Target, a TNase-like domain-containing protein from Clostridium chromiireducens: MYEDNNARSAVITNIVDGDTFEADVKLGYGVTVNLRFRIFGINTPEVFGPEKENGIISKEFVVEKFLNRTVTIVNKGLDSFRRNLADVYFDSNGVQASLGELLCTQGLAEHKSYK

Starting nanobody (VHH), numbered sequentially: QVQLQESGGGLVQAGGSLRLSCAASGRTDSLAIMGWFRQAPGKEREFVAAILWLDGRTYDADSVKGRFAISRDNAKNTVYLQMNSLKPEDTAVYYCAAIRQGYRLTTAESYNYWGQGTQVTVSS

Backbone model:
């Protein structure tokens, strides 16, 4: 019996801000769809308003490192605003690494607080 | 804990150059960002420059862009601020700061550790 792990290969096509991106997701059988995702479990500053300077800094880091890059997306479902939530993984010298954790370790995002 | 020690401040003529250093000691292995802020008399502390410690990417305030450059020496746990084409309005106490946990690198409140500051005075 096959169990879907919700992991898909995708190419990041557009960076909206530090925690939000669009990607071409390979669904199998030659089907690719472009979807917008929010990285699960983190927050980055907004790219508008009073946080704009810091938001652009986080966004530009992701643009340089991940735009047009192949990643693995693990779908975590929808949030209350019907946004696709995802864990995002990439290859770092043969080792799987998390984009969300990278951003936090670099000081470009914070972990979302859960009570 | 992390201790930060600035050096290299002083008096310089307008148009001159100065290089500040900031040595970090203690538990430095988890620092994310190091940066420089400055405070002129009667003004709020303002962002000058920062560097992502692990990646090496730098960010400069618009007021100093093209004139100041932050750099690092990871082996010495030290950051530098090269200040060129100095103007009288650059006169301030310059503070080194570091983020261990936080992510708004242009915001002073995000910085966990601060040095005592070094005075830079630019004469006209």
């Amino acid at each position: 019996m096959y169990e879907d792990n919700n992991a898909r290969s995708a190419v990041i096509t557009n960076i909206v801000d530090g925690d939000t991106f669009e990607a071409d997701v390979k669904l199998g059988y030659g089907v690719t769809v472009n979807l917008r995702f929010r990285i699960f479990g983190i927050n980055t500053p907004e790219v508008f308003g009073p946080e704009k300077e810091n938001g652009i800094i986080s966004k530009e880091f992701v643009v340089e490192k991940f735009l047009n890059r192949t990643v693995t997306i693990v779908n975590k479902g929808l949030d209350s605003f019907r946004r696709n939530l995802a864990d995002v993984y990439f290859d770092s010298n043969g080792v799987q690494a998390s984009l969300g954790e990278l951003l936090c370790t670099q000081g470009l995002a914070e972990h979302k607080s859960y009570k | 804990q992390v201790q930060l020690q600035e050096s290299g401040g002083g008096l310089v003529q307008a148009g001159g150059s100065l290089r500040l250093s900031c040595a970090a000691s203690g538990r430095t292995d988890s620092l994310a960002i190091m940066g420089w802020f400055r405070q002129a008399p009667g003004k709020e502390r303002e962002f000058v420059a920062a560097i992502l410690w692990l990646d090496g990417r730098t960010y400069d305030a618009d007021s100093v862009k093209g004139r100041f450059a932050i750099s690092r020496d990871n082996a010495k746990n030290t950051v530098y601020l090269q200040m060129n084409s100095l103007k009288p309005e650059d006169t301030a106490v310059y503070y080194c700061a570091a983020i261990r946990q936080g992510y708004r690198l242009t915001t002073a409140e995000s910085y966990n550790y601060w040095g005592q500051g070094t005075q830079v005075t630019v004469s006209s």

The target site combines a helical face, carrying Glu51, Glu53, Asn54, Ile57, Phe61, Glu64, Lys65 and Gln106, with loops at Asn43–Pro45 and Gly107–Glu110. The nanobody's CDR2 lies around target Phe61, while CDR3 spans target Asn54 and the loops.

All structures and binding effects here are computed, not measured. Each round edits the reference, meaning the best nanobody so far, and is compared with it.

## Round 1

With Asp55→Gln + Arg57→Lys + Tyr103→Ser, the predicted interface is worse than the reference's. In the reference, Asp55 and Arg57 of CDR2 form salt bridges with target Lys65 and Glu64, and Tyr103 of CDR3 covers both target loops. The edits remove a charge, shorten a basic side chain and delete a ring. No reliable pose emerges, and their effects cannot be separated.

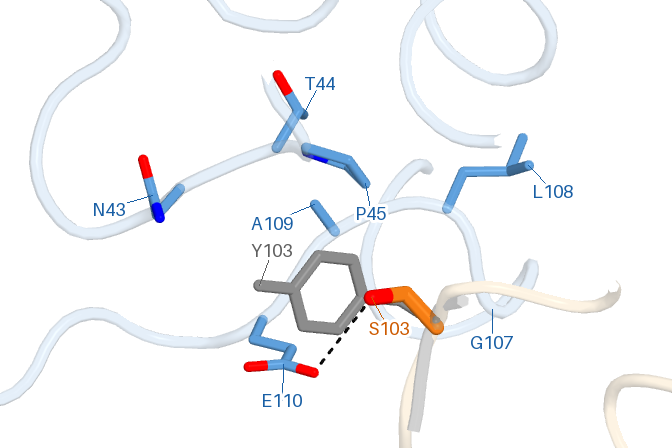
Tyr103→Ser near target Thr44, Pro45 and Glu110, with the old side chain gray, the new one orange and target residues blue. Each close-up shows one of several predicted models, with close polar atoms joined by dashes; the text follows the consensus of the predictions, so the two can differ.

## Round 2

With Tyr59→Glu + Arg104→Lys, affinity will probably fall sharply. Tyr59 of CDR2 rests on target Ile57, and Arg104 of CDR3 pairs with target Glu51. The variant's placement is uncertain, but a carboxylate is a plausible mismatch for the isoleucine.

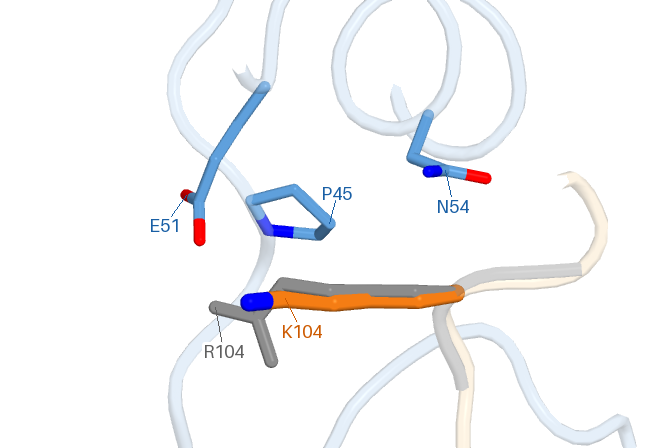
Arg104→Lys, laid onto the earlier pose, near target Pro45, Glu51 and Asn54.

## Round 3

Ile33→Thr is predicted to impair binding. This CDR1 isoleucine sits against target Gly107, and the variant cannot be placed with confidence. A hydroxyl may be unwelcome in that spot.

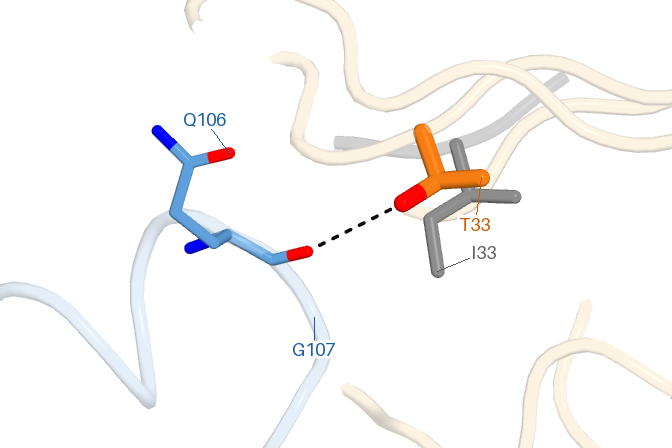
Ile33→Thr beside target Gln106 and Gly107.

## Round 4

The modelled interface for Leu52→Ile + Tyr59→Gly is far poorer than the reference's. Leu52 of CDR2 nestles against target Phe61 and Leu108. Shifting its branch point while stripping the ring from target Ile57 could disrupt both hydrophobic contacts, though no dependable pose shows this.

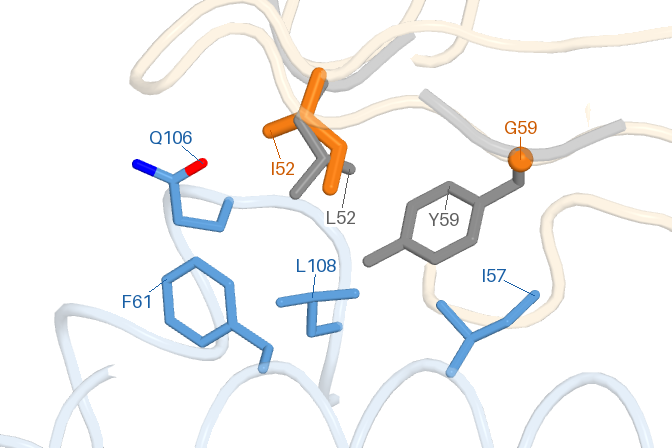
Leu52→Ile + Tyr59→Gly, laid onto the earlier pose, near target Ile57, Phe61 and Leu108.

## Round 5

Given Leu52→Trp + Arg57→Lys, expect a steep drop in affinity. The binding mode becomes unclear. Tryptophan may overfill the space by target Phe61 and Leu108, and lysine may pair less well with target Glu64.

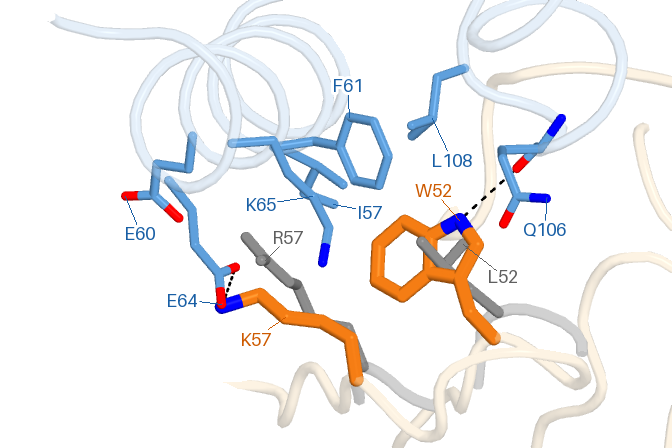
Leu52→Trp + Arg57→Lys near target Phe61, Glu64 and Leu108.

## Round 6

Tyr59→Phe probably weakens binding in the model. The ring that meets target Ile57 survives, yet the pose becomes uncertain. The missing hydroxyl had no identified hydrogen bond to the target, so the contacts do not explain the loss.

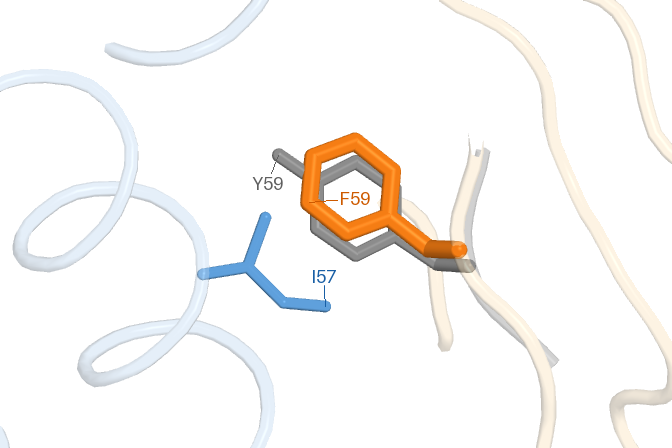
Tyr59→Phe beside target Ile57.

## Round 7

For Thr106→Leu, the predicted interface is far better than the reference's. The CDR3 threonine touched only target Asn54. Leucine gives up a side-chain hydrogen bond there but keeps the backbone one and extends its packing to target Glu53 and Ile57. Binder Arg104 also settles against target Glu51. Covering more of the helix appears to outweigh the lost polar contact, and this variant becomes the reference.

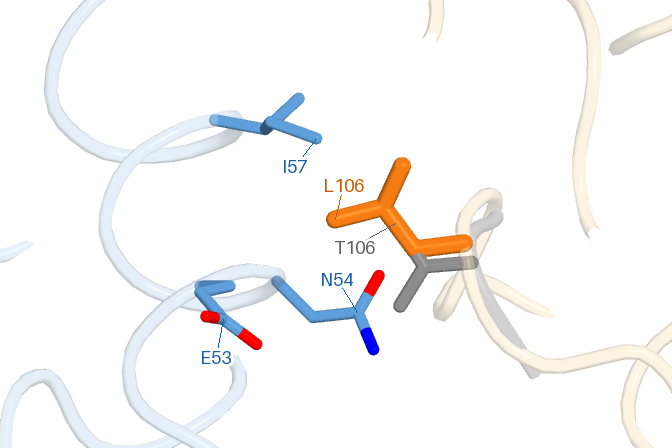
Thr106→Leu among target Glu53, Asn54 and Ile57.

## Round 8

With Arg104→Tyr + Leu105→Ile + Leu106→Asn, predicted affinity drops steeply, and no convincing pose remains. The edits remove the charge facing target Glu51 and alter both CDR3 leucines on target Ile57. Polar asparagine could undo the packing just gained, but it is not tested alone.

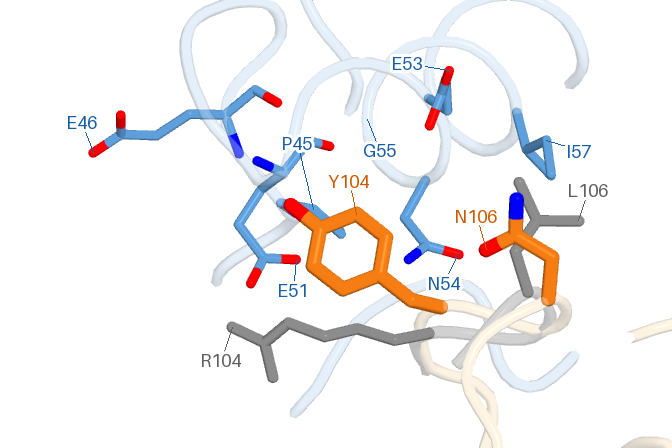
Arg104→Tyr and Leu106→Asn, laid onto the earlier pose, near target Glu51, Asn54 and Ile57.

## Round 9

Asp55→Gly + Tyr59→Trp is expected to impair binding severely. Glycine cannot keep aspartate's salt bridge to target Lys65 or its packing against target Phe61, and tryptophan may crowd target Ile57. Without a trustworthy pose, either could be responsible.

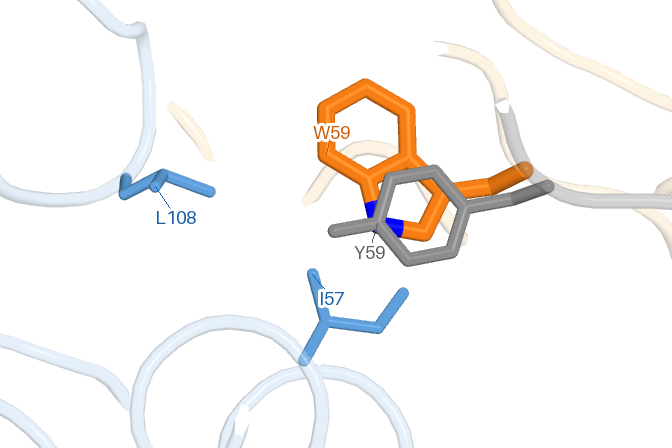
Tyr59→Trp near target Ile57 and Leu108.

## Round 10

The computed interface for Tyr103→Arg is worse than the reference's. Arginine keeps tyrosine's packing on target Thr44, Pro45 and Leu108–Glu110, and turns its hydrogen bond with target Glu110 into a salt bridge. However, binder Asp55 loses its packing against target Phe61. The new charge also sits next to binder Arg104, which may be unfavorable.

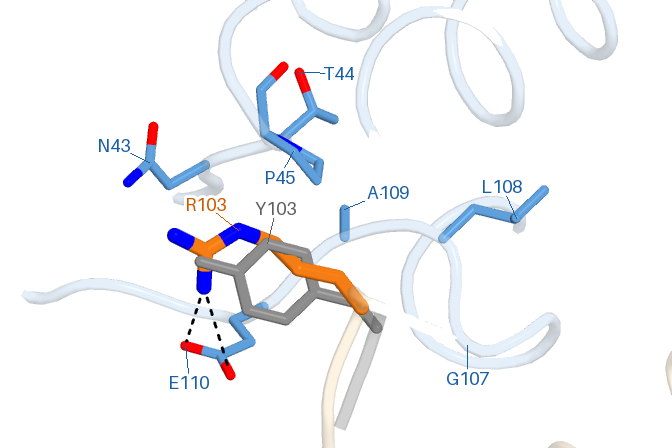
Tyr103→Arg near target Thr44, Pro45 and Glu110.

## Round 11

With Tyr103→Phe, predicted affinity stays about level. The ring covers the same target loop residues and loses only the hydrogen bond to target Glu110, which suggests that bond adds little. The reference keeps tyrosine.

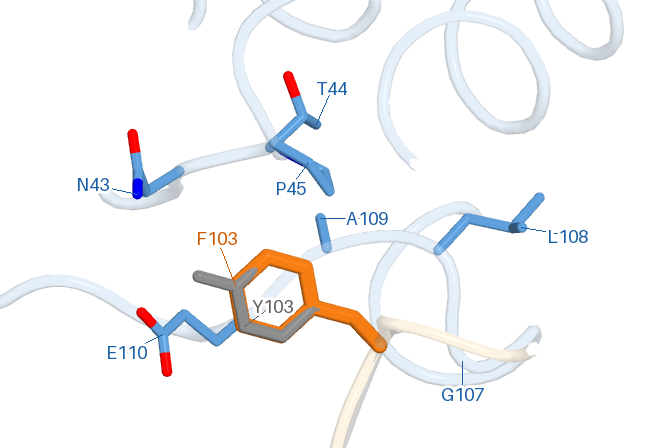
Tyr103→Phe near target Pro45, Leu108 and Glu110.

## Round 12

Thr107→Leu is predicted to weaken binding. This CDR3 threonine hydrogen-bonds to target Asn54, whereas leucine only grazes it. Unlike at binder position 106, the swap brings no new packing to offset the lost bond.

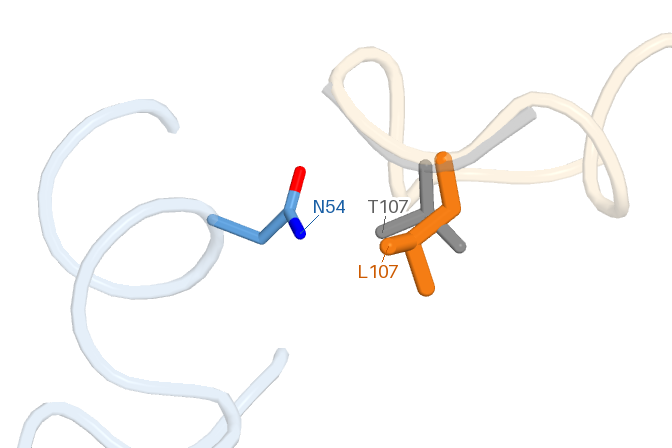
Thr107→Leu beside target Asn54.

## Round 13

Ile33→Phe + Arg104→Asp + Leu105→Arg gives a modelled interface far below the reference's, with no settled pose. The edits put bulk against target Gly107, a like charge by target Glu51 and a charged group by target Ile57. Any of these could hurt.

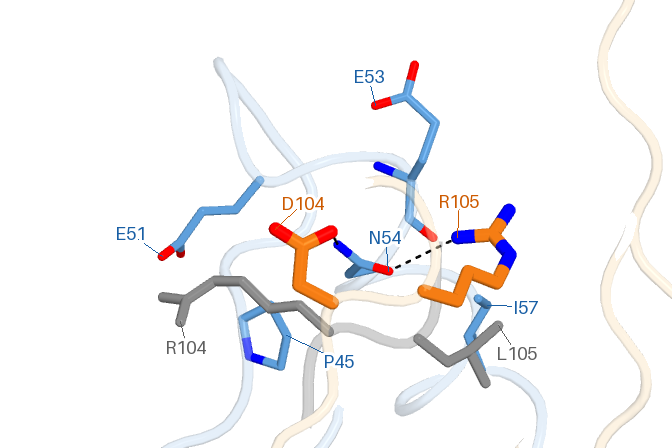
Arg104→Asp and Leu105→Arg near target Glu51, Asn54 and Ile57.

## Round 14

With Tyr103→Arg + Arg104→Gly, affinity is expected to rise. Arg103 now forms salt bridges with both target Glu51 and Glu110 while packing on target Pro45 and Leu108–Glu110. Gly104 makes only glancing contact.

Tyr103→Arg alone fared worse in round 10, so the glycine makes the difference in this pairing. Removing the neighboring arginine probably frees room and an acidic partner for Arg103. Both edits enter the reference.

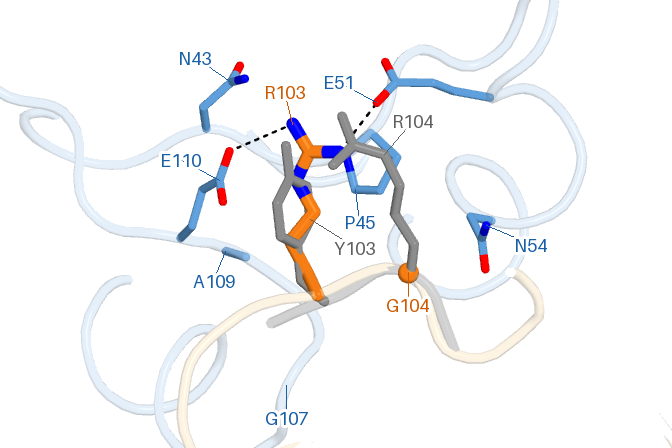
Tyr103→Arg + Arg104→Gly near target Pro45, Glu51 and Glu110.

## Round 15

Asp55→Thr + Arg103→Thr + Leu105→Gly is predicted to damage binding badly. The edits remove the charges paired with target Lys65, Glu51 and Glu110, along with a side chain on target Ile57. The complex can no longer be modelled reliably, and no single loss can be blamed.

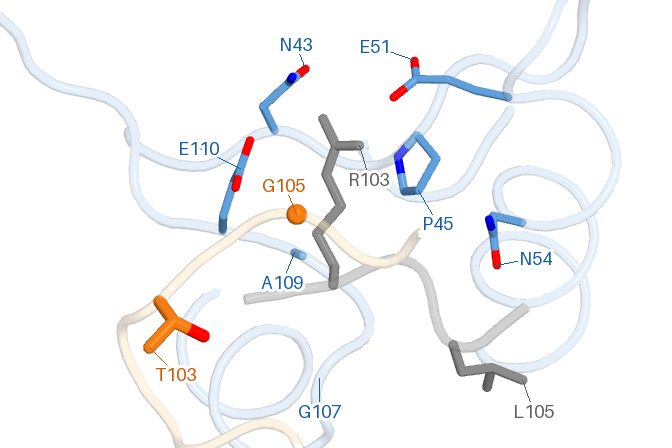
Arg103→Thr and Leu105→Gly, laid onto the earlier pose, near target Glu51, Asn54 and Glu110.

## Round 16

For Ile33→Val + Arg100→Val + Gln101→Arg, the predicted interface is better than the reference's. Valine 33 only brushes target Gln106 and Gly107, and CDR3 positions 100 and 101 make no lasting target contact before or after. A close approach between the like charges of binder Arg57 and target Lys65 disappears, which may help, but the edited residues' own contacts do not explain the gain. All three carry forward.

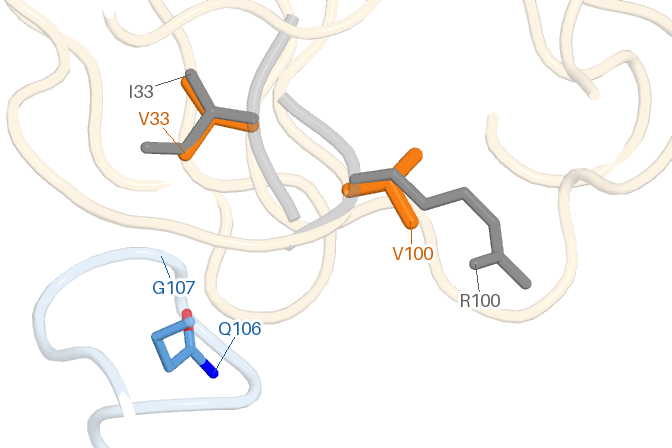
Ile33→Val and Arg100→Val, shown with target Gln106 and Gly107.

## Round 17

With Gly102→Ala + Leu106→Ile, expected affinity falls a long way, and the pose is in doubt. Gly102 of CDR3 skims the target's Gly107–Glu110 loop, where even a methyl group might not fit. Isoleucine may also fail to reproduce leucine's fit against target Glu53, Asn54 and Ile57.

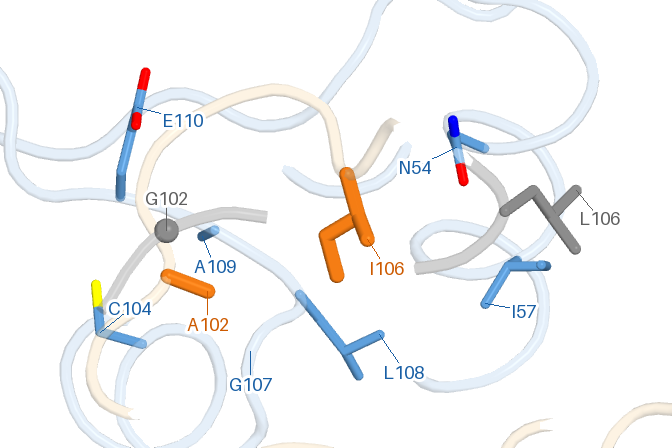
Gly102→Ala + Leu106→Ile, laid onto the earlier pose, near target Asn54, Ile57 and Gly107–Glu110.

## Round 18

Asp55→Phe probably impairs binding in the model. The ring packs against target Phe61, Lys65, Leu102 and Gln106, and binder Leu54 gains contact with that glutamine. The salt bridge to target Lys65 is lost, however, and the wider packing apparently does not compensate.

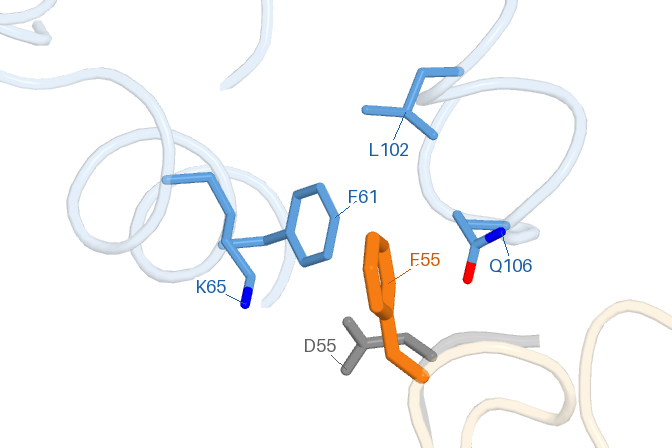
Asp55→Phe among target Phe61, Lys65, Leu102 and Gln106.

## The resulting design

The best design overall comes from round 16 and carries Ile33→Val + Arg100→Val + Gln101→Arg + Tyr103→Arg + Arg104→Gly + Thr106→Leu. It is predicted to bind far better than the start, with a confidently modelled interface.

Final sequence: QVQLQESGGGLVQAGGSLRLSCAASGRTDSLAVMGWFRQAPGKEREFVAAILWLDGRTYDADSVKGRFAISRDNAKNTVYLQMNSLKPEDTAVYYCAAIVRGRGLLTAESYNYWGQGTQVTVSS

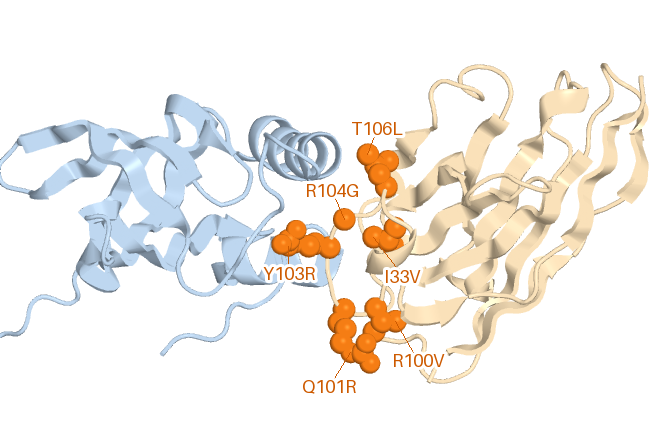
The whole final complex, with the target pale blue, the binder pale orange and side chains that differ from the start as orange spheres.

## What the target wants

The predictions favor hydrophobic cover along the helical face. Binder Leu106, the clearest single gain, joins Leu105 and Tyr59 on target Ile57, while binder Leu52 meets target Phe61 and Leu108. Target Asn54 takes hydrogen bonds from the backbone of both CDR3 leucines and from binder Thr107, which is best left polar.

Charges are favored where they have partners: binder Asp55 with target Lys65, binder Arg57 with target Glu64, and binder Arg103 between target Glu51 and Glu110. That last arginine helps with glycine at binder position 104, but not beside a second arginine.

The predictions argue against threonine at binder position 33, removing the hydroxyl of binder Tyr59, and trading the charge of binder Asp55 for bulk. Binder Leu52, Arg57, Gly102 and Leu105 were changed only alongside other edits, always with a predicted loss, so keeping them is prudent, though their individual importance is unresolved.